# Varying an antibody Fv against the RimO TRAM domain

The target is the TRAM domain of ribosomal protein uS12 methylthiotransferase RimO from Chlorobium phaeobacteroides.

Target sequence: RALEEKALKVLVEEVEDNLAFARTEYDAPEVDNECVLDTAGIDIRPGDFCMATIEESSAYELVGRIKN

Starting Fv, with heavy (HC) and light (LC) chains each numbered sequentially: VH: EVQLLESGGGLVQPGGSLRLSCAASGFTFSDHVMSWVRQAPGKGLEWVSSILSRGGRTYYADSVKGRFTISRDNSKNTLYLQMNSLRAEDTAVYYCARLPKNSRNDRGYFEVWGQGTTVTVSS VL: QAVLTQPASLSASPGASASLTCTLRSGLDVGDRIVYWYQQKPGSPPQYLLRYYTDSNKQQGSGVPSRFSGSKDASANAGILLISGLQSEDEADYYCMILFLISKVFGGGTKLTVL

In silico complex, binder last:
């Protein structure tokens, strides 16, 4: 998809294990894409905004990593 | 004393089903992500599945997706793995593993392991 | 291509050092990944040793001797487990692990013989 390998601004909603669950700033109200992001040891908390690199995408889910 | 005790392994024919259990004690079970990791005889480690502390999110290796279901009962301090449509390549020792308590800087690894339970899938 | 590649075996003498490698496949960059290490002795479950991301972001497992350490070789695209001052009890299988997409992926393991 067009979002792959781009840095996107995301709002982190939940963190557990080494994963953050976030949404992009481009989400429309009726179309939600969840981002599942490797935190790579970065201190990320629910409510944080951060930049993420998307590595894989589908119609419903973006998978990537938090940009350092 | 922290303990993870797996049970439910055994001999089963291809296409059959088994349900594994892991009884947890000595810690607050509901604070931890739990996982199953397996090891085929004479082979290396393979992550099978993880379930987040509240049970709302589950993740699976591609090799088991659609056939295995991880679940937990936090009131019983027990982790489960329902294995359906078993194949010969599922033959392994299955370990229950605890990940660290959810914190910002101490996560992502299998901190505590059970002794494992053996599953043999053979005609 | 396997996500992580480890040599099948390695031998070293007591008191020497062993350098165990964990090479990521092309398309992945070890610099962007936390590399986790586990030890498994015969008849026992694995045990967590340590993780390494950078020199300022690493963690030693509880009770793991300081002679075990992690690093990376960027030119080889590899994580490194260094065991210095080898002891006979270090004879074991060693596995590396990374997060790849949402999966936790292990290397094939290295059998370390101390002789």
């Amino acid at each position: 998809r067009a979002l792959e390998e781009k840095a996107l601004k995301v709002l982190v909603e939940e963190v557990e294990d080494n994963l953050a669950f976030a949404r992009t700033e481009y989400d429309a109200p009726e179309v939600d894409n969840e981002c599942v992001l490797d935190t790579a040891g970065i201190d990320i908390r629910p409510g944080d905004f951060c930049m993420a690199t998307i590595e894989e995408s589908s119609a419903y889910e973006l998978v990537g990593r938090i940009k350092n | 004393e922290v303990q993870l005790l797996e049970s439910g392994g055994g001999l089963v024919q291809p296409g059959g089903s088994l349900r594994l259990s892991c009884a947890a004690s000595g810690f607050t079970f509901s604070d931890h992500v739990m996982s199953w990791v397996r090891q085929a005889p004479g082979k290396g480690l393979e992550w099978v599945s993880s379930i987040l502390s509240r049970g709302g999110r589950t993740y699976y290796a591609d090799s088991v997706k659609g056939r295995f279901t991880i679940s937990r009962d936090n009131s019983k301090n027990t982790l489960y793995l329902q294995m359906n449509s078993l194949r010969a390549e599922d033959t392994a020792v299955y370990y229950c593993a605890r990940l660290p308590k959810n914190s910002r800087n101490d996560r992502g690894y299998f901190e505590v392991w059970g002794q494992g339970t053996t599953v043999t899938v053979s005609s | 291509q396997a996500v992580l590649t480890q040599p099948a075996s390695l031998s070293a003498s007591p008191g020497a050092s062993a350098s165990l490698t964990c090479t990521l496949r092309s398309g992945l960059d070890v610099g962007d990944r936390i590399v986790y290490w586990y030890q498994q002795k015969p008849g026992s479950p694995p045990q967590y040793l340590l993780r390494y991301y950078t020199d300022s972001n690493k963690q030693q497992g509880s009770g793991v001797p300081s002679r075990f350490s992690g690093s990376k070789d960027a030119s080889a695209n590899a994580g490194i487990l260094l065991i210095s001052g080898l002891q006979s009890e270090d004879e074991a299988d060693y596995y590396c692990m990374i997060l790849f997409l949402i999966s936790k992926v292990f290397g094939g393991g290295t059998k370390l013989t101390v002789l």

All structures and outcomes here are computed rather than measured, with each effect drawn from a comparison of predicted interfaces.

## Mutant 1

Consider HC arginine 54 to isoleucine with HC glycine 55 to lysine, a pair predicted to improve binding. Neither original residue has a steady target contact. HC Ile54 rests against target Glu16 and makes a backbone hydrogen bond to it, while HC Lys55 forms a salt bridge with target Glu14. Engaging this acidic strand plausibly helps, though either substitution could be responsible. This mutant becomes the working design.

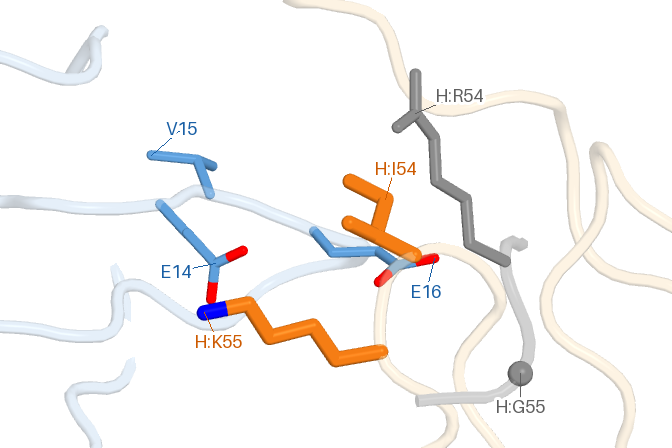
HC arginine 54 to isoleucine and glycine 55 to lysine, with old side chains gray, new ones orange, and target Glu14, Val15 and Glu16 blue. Dashes in these pictures mark polar contacts in a single prediction; some don't hold up in repeat predictions, and the text doesn't count them.

## Mutant 2

Introducing HC isoleucine 54 to lysine and HC arginine 107 to proline decreases predicted affinity. The lysine preserves the contacts with target Glu16. The proline gives up arginine's packing against target Asp17 and only grazes Asn18, and neighboring HC Gly108 loses its backbone hydrogen bond to Asp17. That makes proline the likelier cause. Neither substitution is kept.

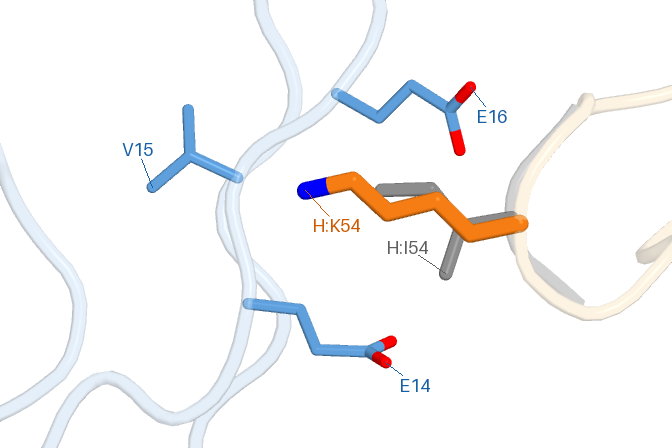
HC isoleucine 54 to lysine beside target Glu14, Val15 and Glu16.

## Mutant 3

Per the model, binding after HC serine 53 to lysine and LC arginine 33 to aspartate moves downward. LC Asp33 turns a like-charge encounter with target Arg65 into a salt bridge, but HC Lys53 lacks serine's side-chain hydrogen bond to target Glu16. LC Leu101 also leaves target Glu56 and Val63. These losses may together outweigh the better charge pairing, and the working design stands.

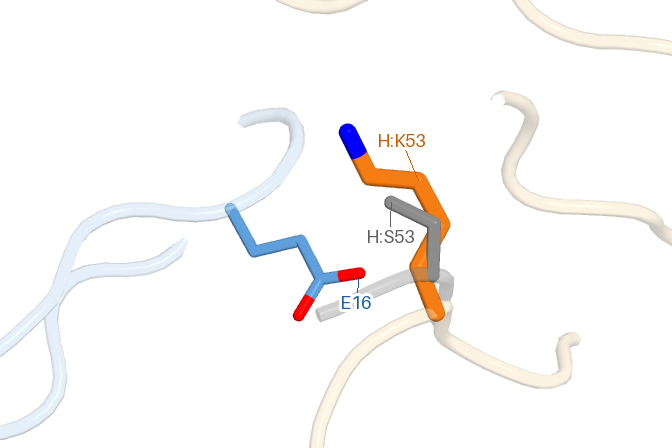
HC serine 53 to lysine beside target Glu16.

## Mutant 4

The mutant with HC arginine 57 to tyrosine and LC leucine 101 to phenylalanine is predicted to bind about as well as the working design. HC Tyr57 trades salt bridges with target Glu14 and Glu34 for packing and a hydrogen bond with Glu34. LC Phe101 gains backbone hydrogen bonds to target Asn18 and Asp38 but leaves Glu56, Val63 and Gly64. The exchanges seem to cancel, and neither is kept.

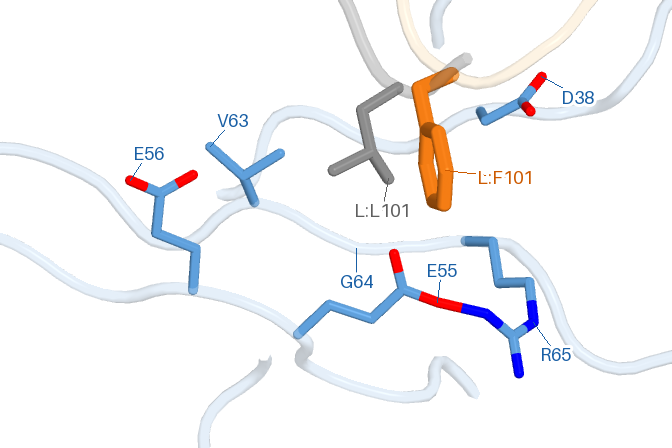
LC leucine 101 to phenylalanine among target Asp38, Glu55, Glu56, Val63, Gly64 and Arg65.

## Mutant 5

The change is LC arginine 33 to histidine with LC leucine 99 to asparagine, and the modelled hold on the target is tighter. LC Arg33 lies against target Arg65, positive beside positive, whereas histidine has no steady contact. LC Asn99 meets target Asn18 as leucine does, but with a polar amide. Less repulsion or a better polar match could explain the gain, which comes even though HC Lys55 loses its salt bridge to target Glu14. Both substitutions enter the working design.

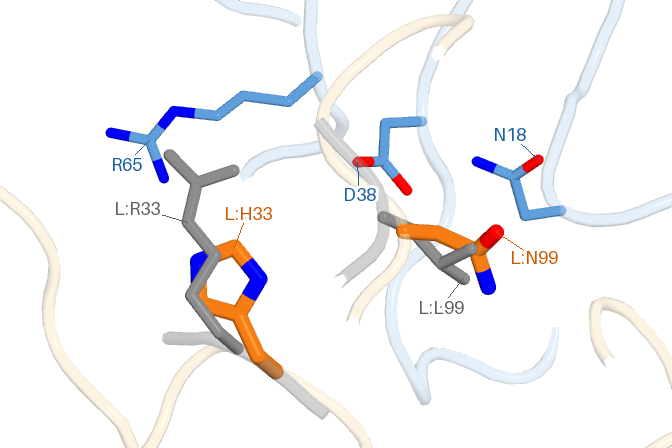
LC leucine 99 to asparagine and arginine 33 to histidine near target Asn18, Asp38 and Arg65.

## Mutant 6

With HC leucine 52 to phenylalanine and HC serine 53 to valine, computed affinity is on par with the working design. The ring keeps leucine's contacts with target Glu16 and Phe21 and extends to Asp17 and Leu19. Valine, having no hydroxyl, retains only the backbone hydrogen bond to Glu16. Broader packing may offset the lost polar contact. The pair is set aside.

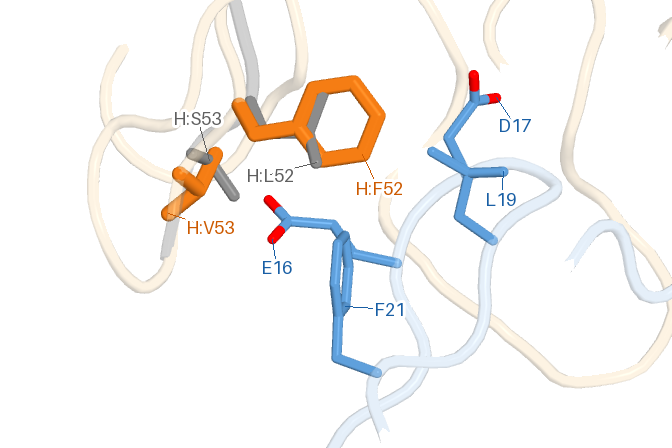
HC leucine 52 to phenylalanine and serine 53 to valine near target Glu16, Asp17, Leu19 and Phe21.

## Mutant 7

Consider HC glycine 108 to glutamine with LC tyrosine 53 to leucine, a pair predicted to worsen binding greatly. Glutamine presses against target Asp17 and Asn18, which glycine only skims, while HC Asn102 loses its hydrogen bond to target Val15 and HC Arg107 stops packing there. The added bulk may displace CDR-H3. LC Leu53 also lacks tyrosine's contact with target Gly41, so the damage could come from either chain. Both are dropped.

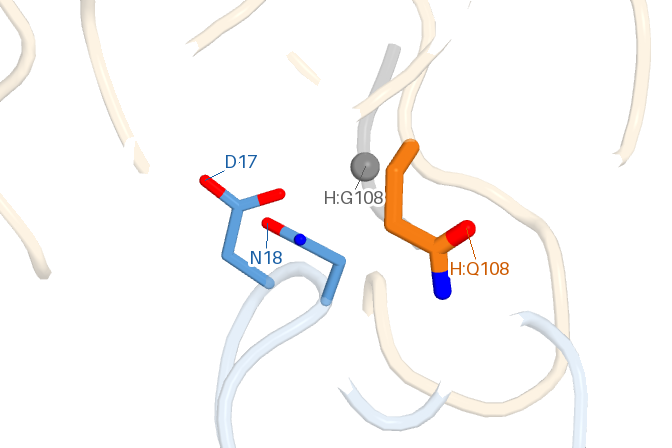
HC glycine 108 to glutamine beside target Asp17 and Asn18.

## Mutant 8

Introducing HC isoleucine 54 to arginine and HC asparagine 102 to isoleucine leaves predicted affinity about unchanged. HC Ile102 lies against target Glu16 and Asp17 but cannot make asparagine's hydrogen bond to the Val15 backbone. HC Arg54 now bonds to that backbone, perhaps compensating, and keeps the Glu16 contacts. The working design stays as it is.

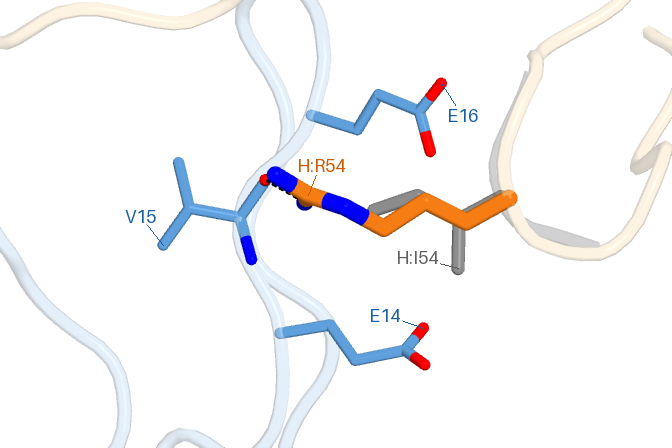
HC isoleucine 54 to arginine beside target Glu14, Val15 and Glu16.

## Mutant 9

Per the model, binding after HC valine 33 to isoleucine and HC serine 53 to valine moves neither up nor down. The longer isoleucine reaches target Asp17 as well as Glu16, while valine again forfeits serine's side-chain hydrogen bond to Glu16. This looks like another even trade of polar bonding for packing, and it is not carried forward.

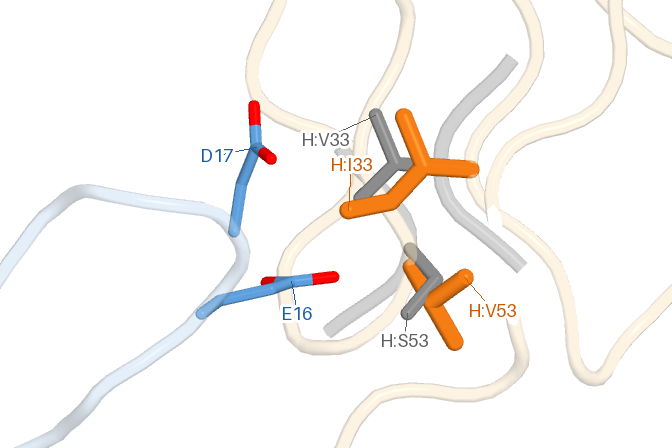
HC valine 33 to isoleucine and serine 53 to valine near target Glu16 and Asp17.

## Mutant 10

The mutant with HC lysine 55 to asparagine and LC phenylalanine 100 to arginine is expected to bind about equally well. In the working design, HC Lys55 only brushes target Glu14, and asparagine is just as tentative at Glu16 and Phe21. Both side chains at LC position 100 scarcely reach target Asp38. Such marginal contacts probably explain the indifference. Neither substitution is adopted.

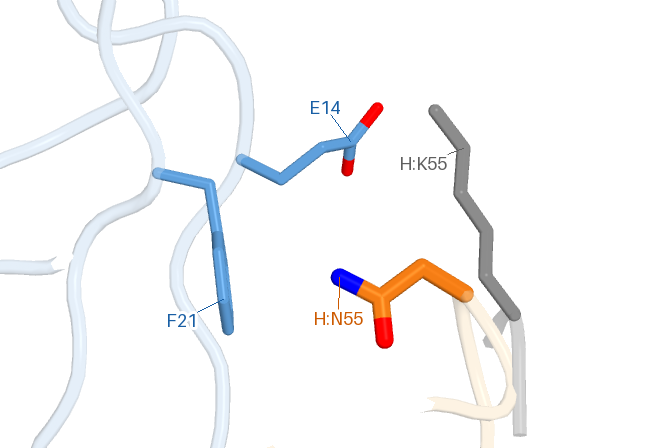
HC lysine 55 to asparagine near target Glu14 and Phe21.

## Mutant 11

The change is HC tyrosine 59 to valine with LC isoleucine 34 to glutamate, and the modelled hold is looser. The short valine hardly reaches target Leu19, which tyrosine covers. Glutamate keeps isoleucine's contact with target Gly41 but loses Ala40, and brings a negative charge to an already acidic target. Either loss of nonpolar packing could matter. The working design is retained.

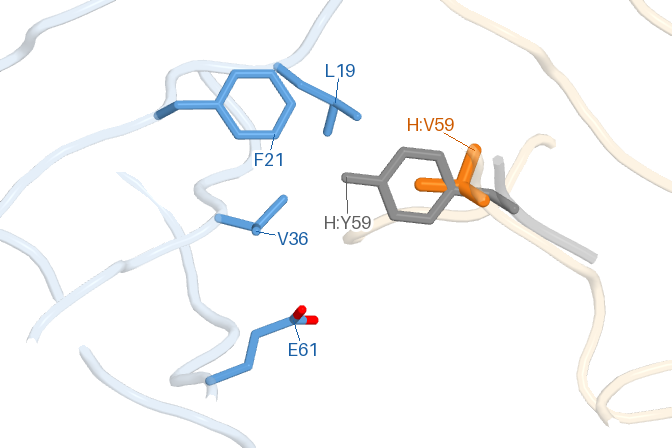
HC tyrosine 59 to valine near target Leu19, Phe21, Val36 and Glu61.

## Mutant 12

With HC leucine 52 to phenylalanine and HC isoleucine 54 to lysine, computed affinity is level with the working design. Phenylalanine again spreads onto target Asp17 and Leu19, and lysine reproduces isoleucine's contacts with target Glu14 and Glu16. Elsewhere, HC Asn102 and HC Arg107 lose contacts with target Val15, possibly cancelling any benefit from the ring. The pair is not kept.

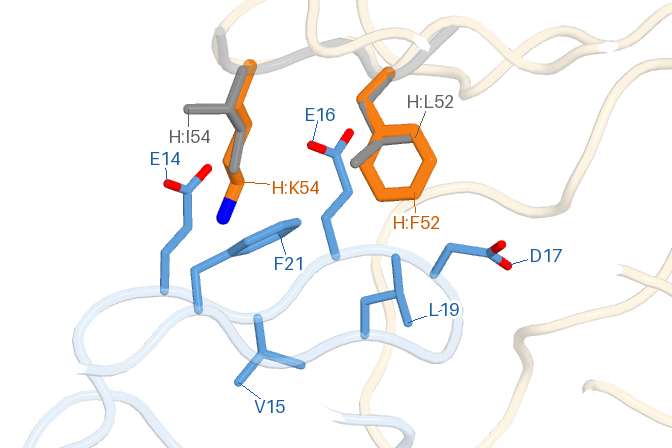
HC leucine 52 to phenylalanine and isoleucine 54 to lysine near target Glu14 through Asp17, Leu19 and Phe21.

## Mutant 13

Consider HC serine 53 to valine with HC arginine 107 to proline, a pair predicted to worsen binding. The arginine lies along target Val15 and Asp17, hydrogen bonding to the Asp17 backbone and to Thr39. Proline, short and unable to donate hydrogen bonds, only grazes Asp17 and Asn18. HC Val53 loses the hydroxyl bond to target Glu16 but is tolerated in mutants 6 and 9, so suspicion falls on proline. Both are discarded.

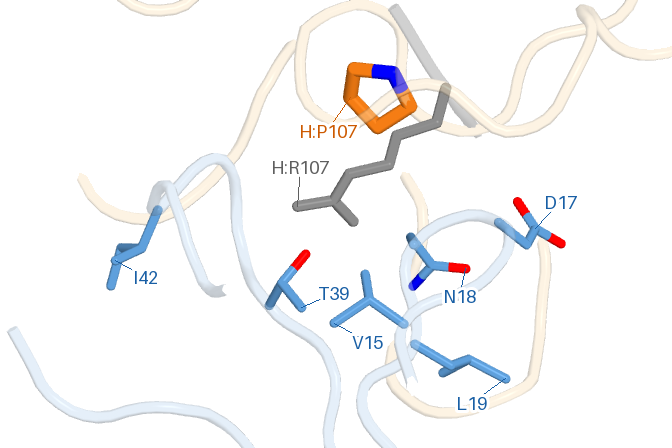
HC arginine 107 to proline among target Val15, Asp17, Asn18, Leu19, Thr39 and Ile42.

## Mutant 14

Introducing LC phenylalanine 100 to aspartate and LC isoleucine 102 to threonine slightly increases predicted affinity. Where phenylalanine hardly meets the target, aspartate forms a salt bridge with target Arg65, and LC Leu101 settles against that arginine too. Threonine preserves isoleucine's contact with target Leu19. The new aspartate also sits near target Asp38, a repulsion that may limit the gain. This mutant becomes the working design.

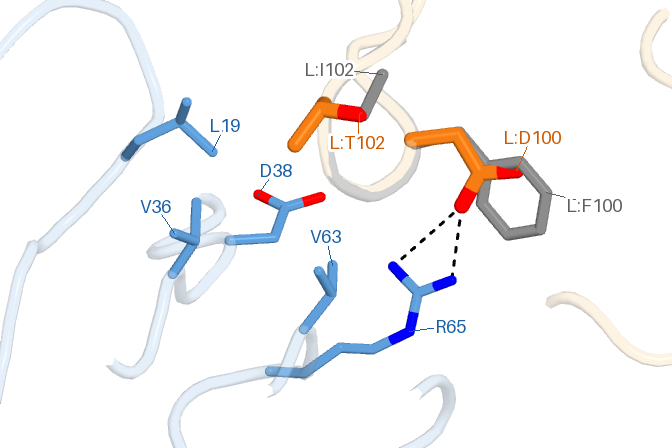
LC isoleucine 102 to threonine and phenylalanine 100 to aspartate near target Leu19, Val36, Asp38, Val63 and Arg65.

## Mutant 15

Per the model, binding after HC leucine 52 to tyrosine and HC arginine 104 to glutamate stays about level. Tyrosine adds packing against target Asp17 and Leu19 and a hydrogen bond to Asp17. Glutamate has no lasting contact, shedding both arginine's salt bridge to target Asp43 and its like-charge encounter with Arg45. Gains and losses appear to balance, and the working design is unchanged.

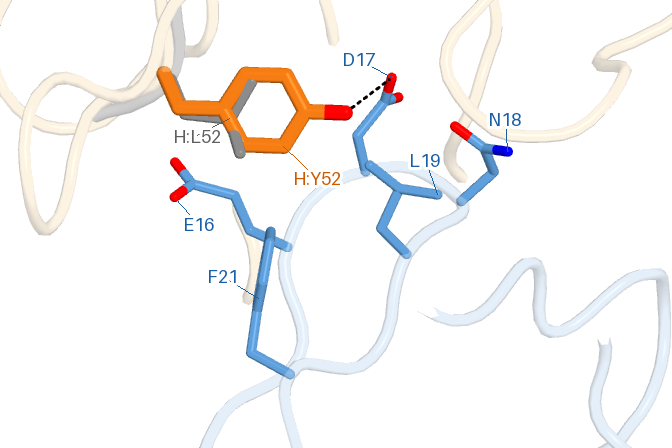
HC leucine 52 to tyrosine near target Glu16 through Leu19 and Phe21.

## What the target wants from a binder

The best design overall is mutant 14, predicted to bind far better than the start. It carries HC Ile54 and Lys55 with LC His33, Asn99, Asp100 and Thr102.

Final sequence: VH: EVQLLESGGGLVQPGGSLRLSCAASGFTFSDHVMSWVRQAPGKGLEWVSSILSIKGRTYYADSVKGRFTISRDNSKNTLYLQMNSLRAEDTAVYYCARLPKNSRNDRGYFEVWGQGTTVTVSS VL: QAVLTQPASLSASPGASASLTCTLRSGLDVGDHIVYWYQQKPGSPPQYLLRYYTDSNKQQGSGVPSRFSGSKDASANAGILLISGLQSEDEADYYCMINDLTSKVFGGGTKLTVL

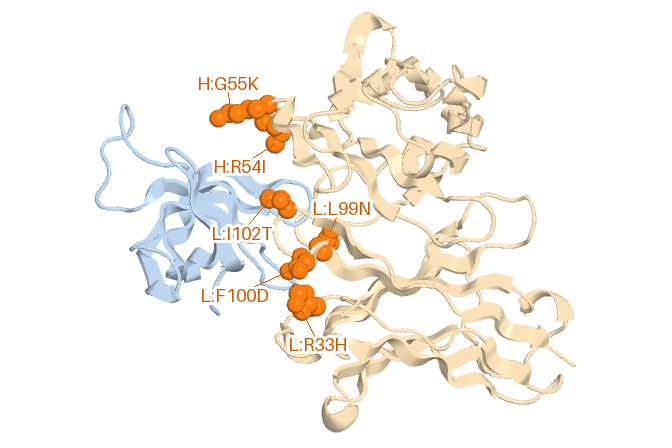
The whole final complex, with the target pale blue, the binder pale orange and side chains that differ from the start as orange spheres.

Because the substitutions come in pairs, preferences at single positions are inferences. Along the target's acidic stretch from Glu14 to Asp17, the predictions favor hydrogen-bond donors and well-placed positive charges: HC Ser53 at Glu16, HC Arg57 at Glu14 and nearby Glu34, HC Arg107 between Asp17 and Thr39, and LC Lys104 at Asp17. HC position 54 can make its backbone bond to Glu16 as isoleucine, lysine or arginine.

They also favor nonpolar cover. Leucine or an aromatic at HC position 52 suits target Phe21, HC Tyr59 suits target Leu19, and LC Ile34 and LC Tyr53 suit the target loop at Ala40 and Gly41. Around target Arg65, they favor LC Leu101 for packing, an acid at LC position 100 and histidine over arginine at LC position 33.

The substitutions to avoid are chiefly proline at HC position 107 and the pairing of a bulky HC position 108 with loss of the LC Tyr53 ring. Shortening HC Tyr59 while charging LC position 34 also fares poorly, as does HC Lys53 with LC Asp33. An added salt bridge or larger ring does not guarantee better predicted binding when other contacts give way.